Nanobody design against a truncated hemoglobin

This site on the Group 1 truncated hemoglobin of Blepharisma stoltei is a mostly helical surface where hydrophobic side chains lie among charged and polar ones. A binder has to cover the nonpolar parts while leaving the polar groups with either a partner or access to water. All structures and binding changes described here are computed predictions, not measurements.

Target sequence: MATNFERVGGHNAVVALIDGLYSKILANPITAAAFAGKDVNHVKAMQVEYWSEWLGSGTPYTGRSMADGHRGLNLSKEQFDLVAGFLLATLRELNLDEAYVNAVMAHAGGLESEIINL

Starting nanobody: QVQLQESGGGLVQAGGSLRLSCTVSGRTDSNDVLGWFRQAAGKGREFVAAMIVGFGFTYHTDSVKGRFTISKDSAKNTMYLQMNSLKPEDTAVYYCAHLKDFTPNITPSDVLNWGQGTQVTVSS

Numbering is sequential along each chain and follows no antibody scheme. At the start, the binder's CDR1 lies near target L88, R92 and N102, CDR2 covers target F80, D81, A84 and M105, and CDR3 reaches target G85, F86 and N28. Each variant is made from, and compared with, the best design so far, called the reference.

Mutating N to Y at position 31 in CDR1 and F to S at position 57 in CDR2 gives a better predicted binder. Y31 keeps the backbone hydrogen bond to target R92 and the contact with L88, and trades a hydrogen bond to N102 for packing against N102 and M105. S57 gives up target F80, A84 and M105 but hydrogen-bonds to D81. Nearby, binder F55 and I52 pick up target F80 and A84, and binder S30 bonds to target N102, although binder D101 loses its salt bridge to target R92. Both mutations enter the reference, their separate contributions unknown.

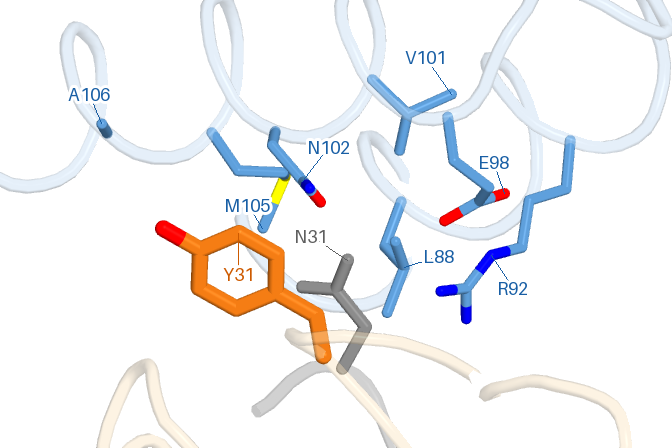
N to Y at position 31, with the old side chain gray, the new one orange, and target residues including L88, N102 and M105 blue. The close-ups each come from a single predicted structure, whose polar contacts are dashed; the discussion ignores those that don't recur across predictions.

F to D at position 55 in CDR2 is predicted to impair binding severely. The phenylalanine rests on target F80, A84, M105 and G109, whereas the aspartate variant cannot be placed reliably. Putting a charge in place of a ring on this nonpolar patch is the likely cause, and F55 stays.

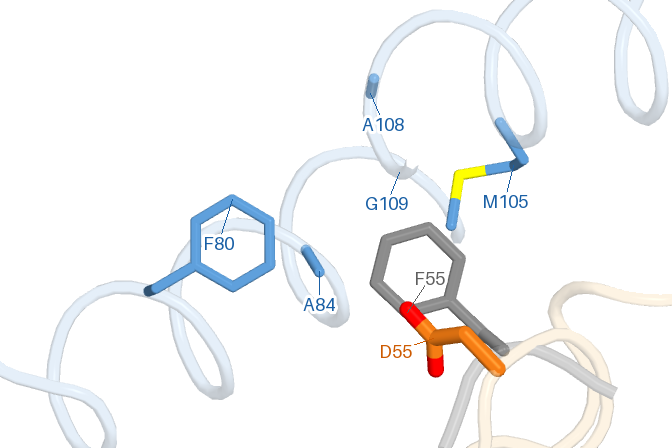
F to D at position 55, overlaid on the earlier design's pose beside target F80, A84 and M105.

With T to F at position 103 in CDR3, the nanobody is expected to be a much weaker binder. Threonine only grazes target F86, while phenylalanine packs against both F86 and K24. Binder P104 also gains target L82, and binder D101 loses target A89. These contacts do not explain so large a setback.

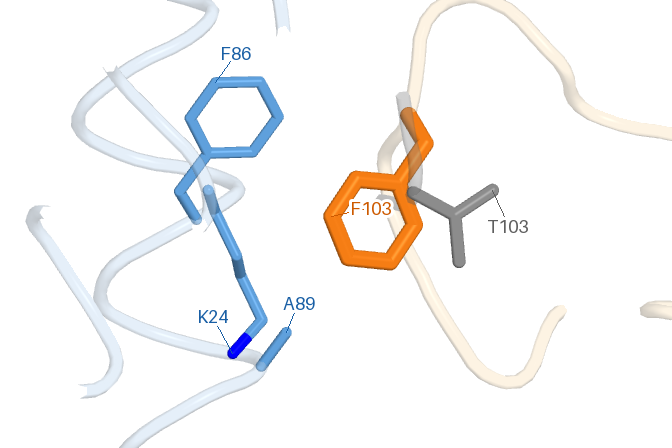
T to F at position 103, near target K24, F86 and A89.

Combining Y to R at position 31, S to F at position 57 and P to Y at position 104 in CDR3 makes a far poorer predicted binder. No dependable complex emerges. The variant removes the Y31 ring and the hydroxyl that bonds to target D81, and adds bulk where proline skims the target around N28. Any of these could contribute.

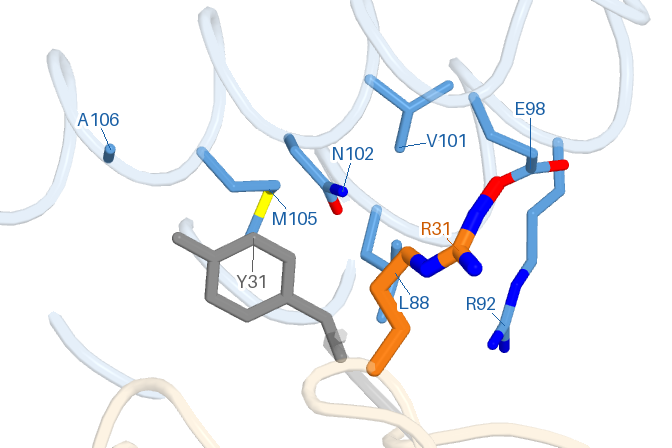
Y to R at position 31, with target L88, R92, N102 and M105.

Y to R at position 31 with S to T at position 57 is predicted to impair binding greatly. R31 forms a salt bridge with target E98 and a hydrogen bond with N102, but leaves M105. T57 touches target D81 without bonding to it, and the contacts gained earlier by binder S30, I52 and F55 disappear. The new polar pairings apparently cannot make up for these losses.

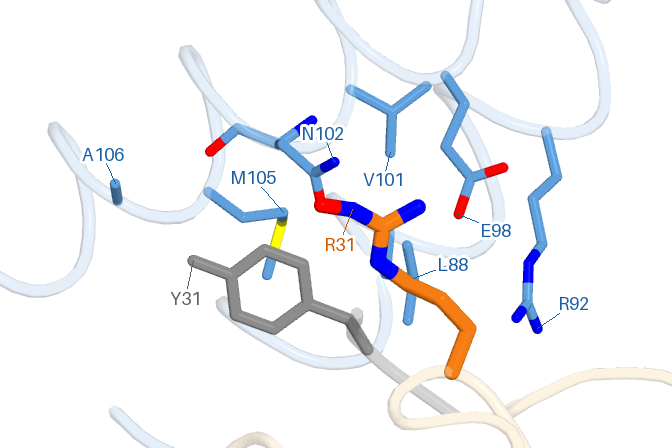
Y to R at position 31, with target L88, E98, V101 and N102.

A variant carrying Y to E at position 31 and Y to W at position 59 in CDR2 is expected to be a far weaker binder. Its position on the target is uncertain. Glutamate would bring a negative charge near target L88 and E98, and tryptophan may fit poorly where Y59 meets target L82, but the two effects cannot be separated.

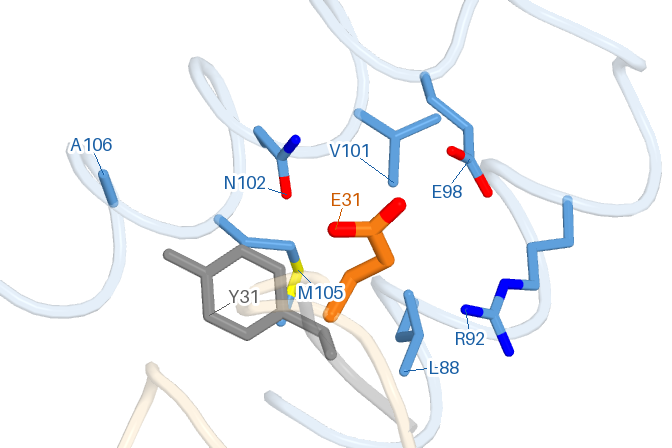
Y to E at position 31, near target L88, R92 and E98.

F to T at position 102 in CDR3 yields a poorer predicted binder. The ring lies against target G85, while threonine hydrogen-bonds to that residue's backbone. Binder Y59 gains target D81, but binder S30, Y31 and I52 lose their interactions with target N102, L88 and A84, respectively. Glycine leaves a flat spot on a helix, which a broad ring probably covers better.

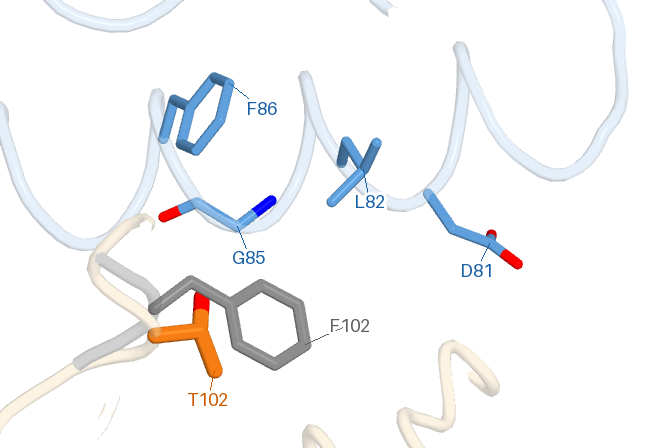
F to T at position 102, beside target D81, L82, G85 and F86.

Together, Y to N at position 31, K to L at position 100 in CDR3 and P to D at position 104 are predicted to impair binding sharply. N31 bonds to target N102 and touches M105 but no longer covers L88, and binder S30 loses its hydrogen bond. L100 just brushes target R92, where lysine had no lasting contact. D104 bonds to target N28 and meets F86. Loss of the tyrosine is a plausible cause, though it is not isolated here.

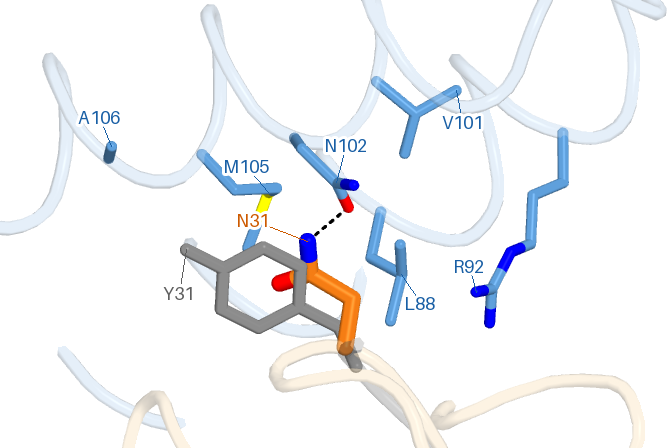
Y to N at position 31, with target L88, N102 and M105.

A much poorer predicted binder results from Y to I at position 31 with V to G at position 33, both in CDR1. The variant has no trustworthy bound arrangement. Isoleucine lacks the reach of tyrosine, and glycine may loosen the loop where valine lightly touches target L88.

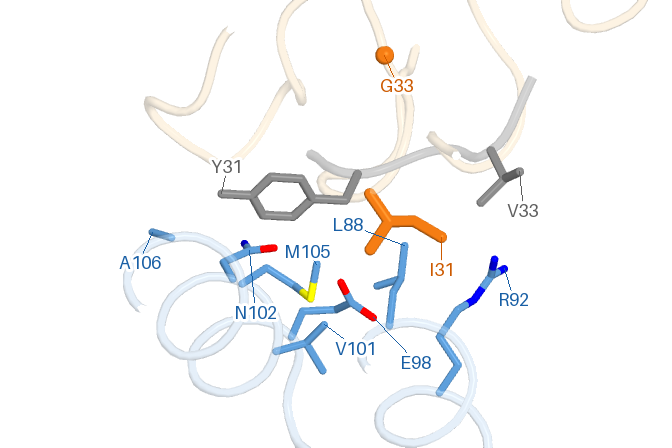
Y to I at position 31 and V to G at position 33, near target L88, R92 and M105.

On its own, Y to T at position 31 is expected to give a weaker binder. Threonine retains target L88 and hydrogen-bonds to R92 and E98, but no longer packs against N102 or M105. Binder I52 also loses target A84, and binder S57 its bond to target D81. This single mutation suggests that the ring's coverage is worth more than extra hydrogen bonds, and the reference keeps Y31.

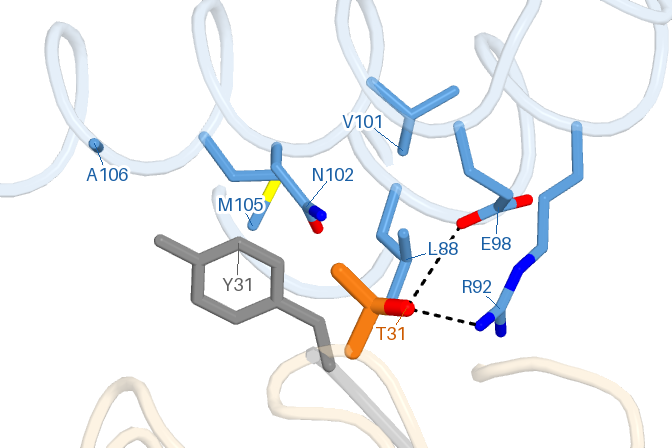
Y to T at position 31, with target L88, R92, E98 and M105.

D to K at position 29 in CDR1 is predicted to improve binding. Aspartate forms a salt bridge with target R92 but sits close to the negative E98. Lysine reverses the situation, packing against target E98 while lying near the positive R92, and binder I52 loses target L88. Either charge meets some repulsion, so complementing E98 seems to matter more. K29 joins the reference.

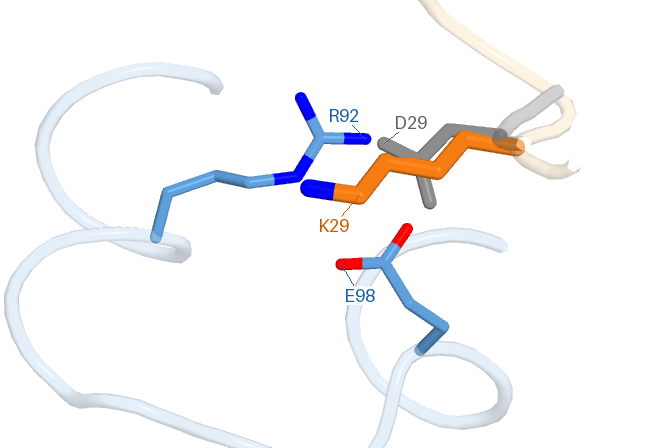
D to K at position 29, beside target R92 and E98.

P to A at position 108 in CDR3 leaves predicted binding essentially unchanged. Neither side chain makes a persistent contact with the target, and the proline stays.

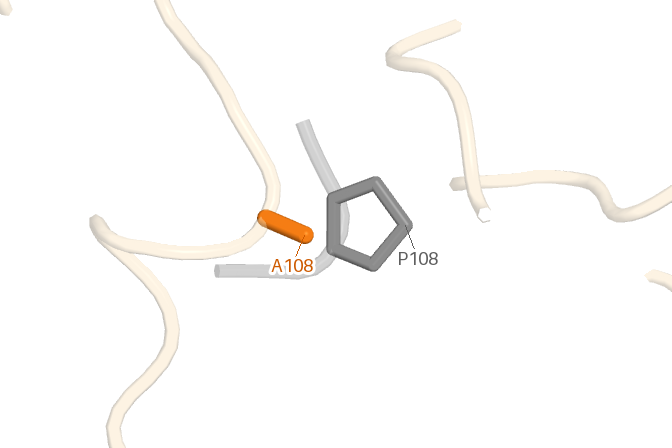
P to A at position 108, with no target residue close enough to draw.

Changing S to F at position 30 in CDR1 produces a far poorer predicted binder. Serine hydrogen-bonds to target N102, and with phenylalanine the complex cannot be modelled with confidence. The ring cannot supply that bond and may be too large for the space.

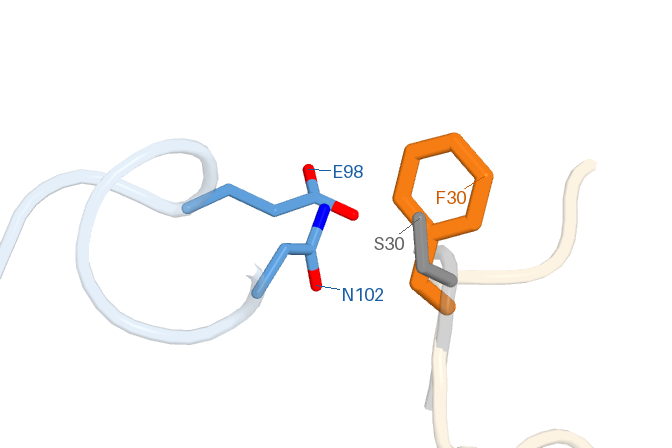
S to F at position 30, near target E98 and N102.

S to G at position 57 with F to M at position 102 is expected to make a much weaker binder. No clear binding mode is found. Glycine removes the hydroxyl that meets target D81, and flexible methionine replaces the ring on target L82 and G85. Either loss, or both, could be responsible.

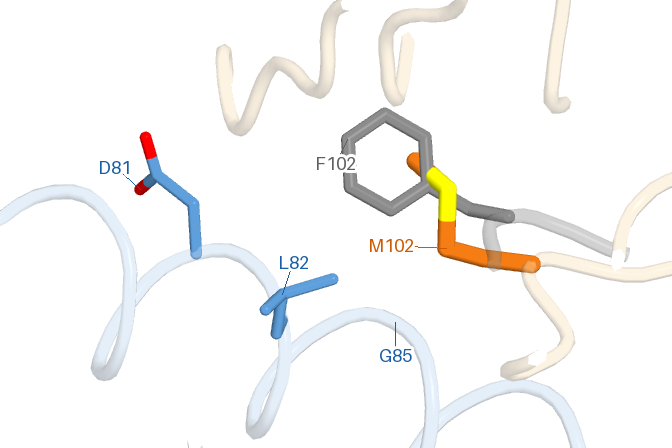
F to M at position 102, with target D81, L82 and G85.

The variant with S to D at position 30, D to Y at position 32 and P to D at position 104 is a better predicted binder. In CDR1, D30 keeps the hydrogen bond to target N102 and adds packing there, while Y32 grazes target L88, where aspartate had no stable contact. In CDR3, D104 turns a faint touch on target N28 into a hydrogen bond and packs against target I30 and L82. The salt bridge from binder K65 to target E78 is lost. All three mutations are kept, but none can be credited alone, and D104 also appeared in a much poorer variant.

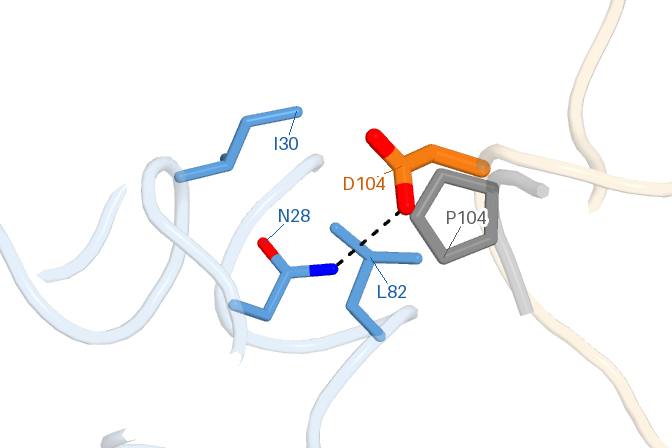
P to D at position 104, beside target N28, I30 and L82.

This last variant is the best overall, a far better predicted binder than the start, with a confidently modelled interface. It differs from the starting nanobody by K29, D30, Y31, Y32, S57 and D104.

Final sequence: QVQLQESGGGLVQAGGSLRLSCTVSGRTKDYYVLGWFRQAAGKGREFVAAMIVGFGSTYHTDSVKGRFTISKDSAKNTMYLQMNSLKPEDTAVYYCAHLKDFTDNITPSDVLNWGQGTQVTVSS

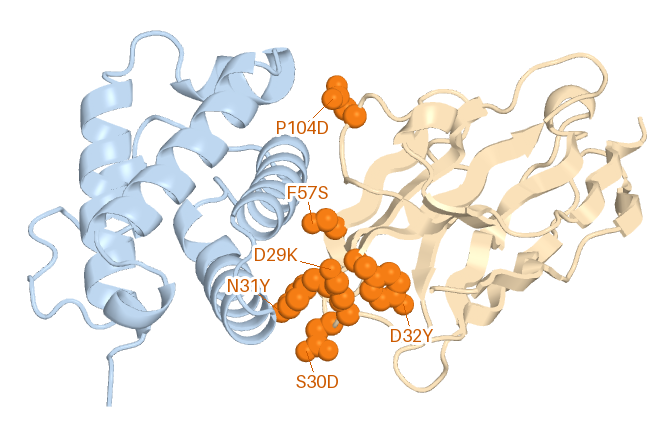
The whole final complex, with the target pale blue, the binder pale orange and side chains that differ from the start as orange spheres.

The predictions favor a binder with three aromatic anchors: Y31 across target L88, N102 and M105, F55 on the nonpolar patch around target F80 and A84, and F102 over target G85. Binder I52 adds nonpolar contact with target A84. Around these anchors, the favored combinations place short hydrogen-bonding side chains at binder positions 30, 57 and 104, facing target N102, D81 and N28, respectively, and a lysine at position 29 near target E98. The predictions argue against trading the anchor rings for small or charged residues, even where new hydrogen bonds or salt bridges form, and against a bulky ring at binder position 30 or 103.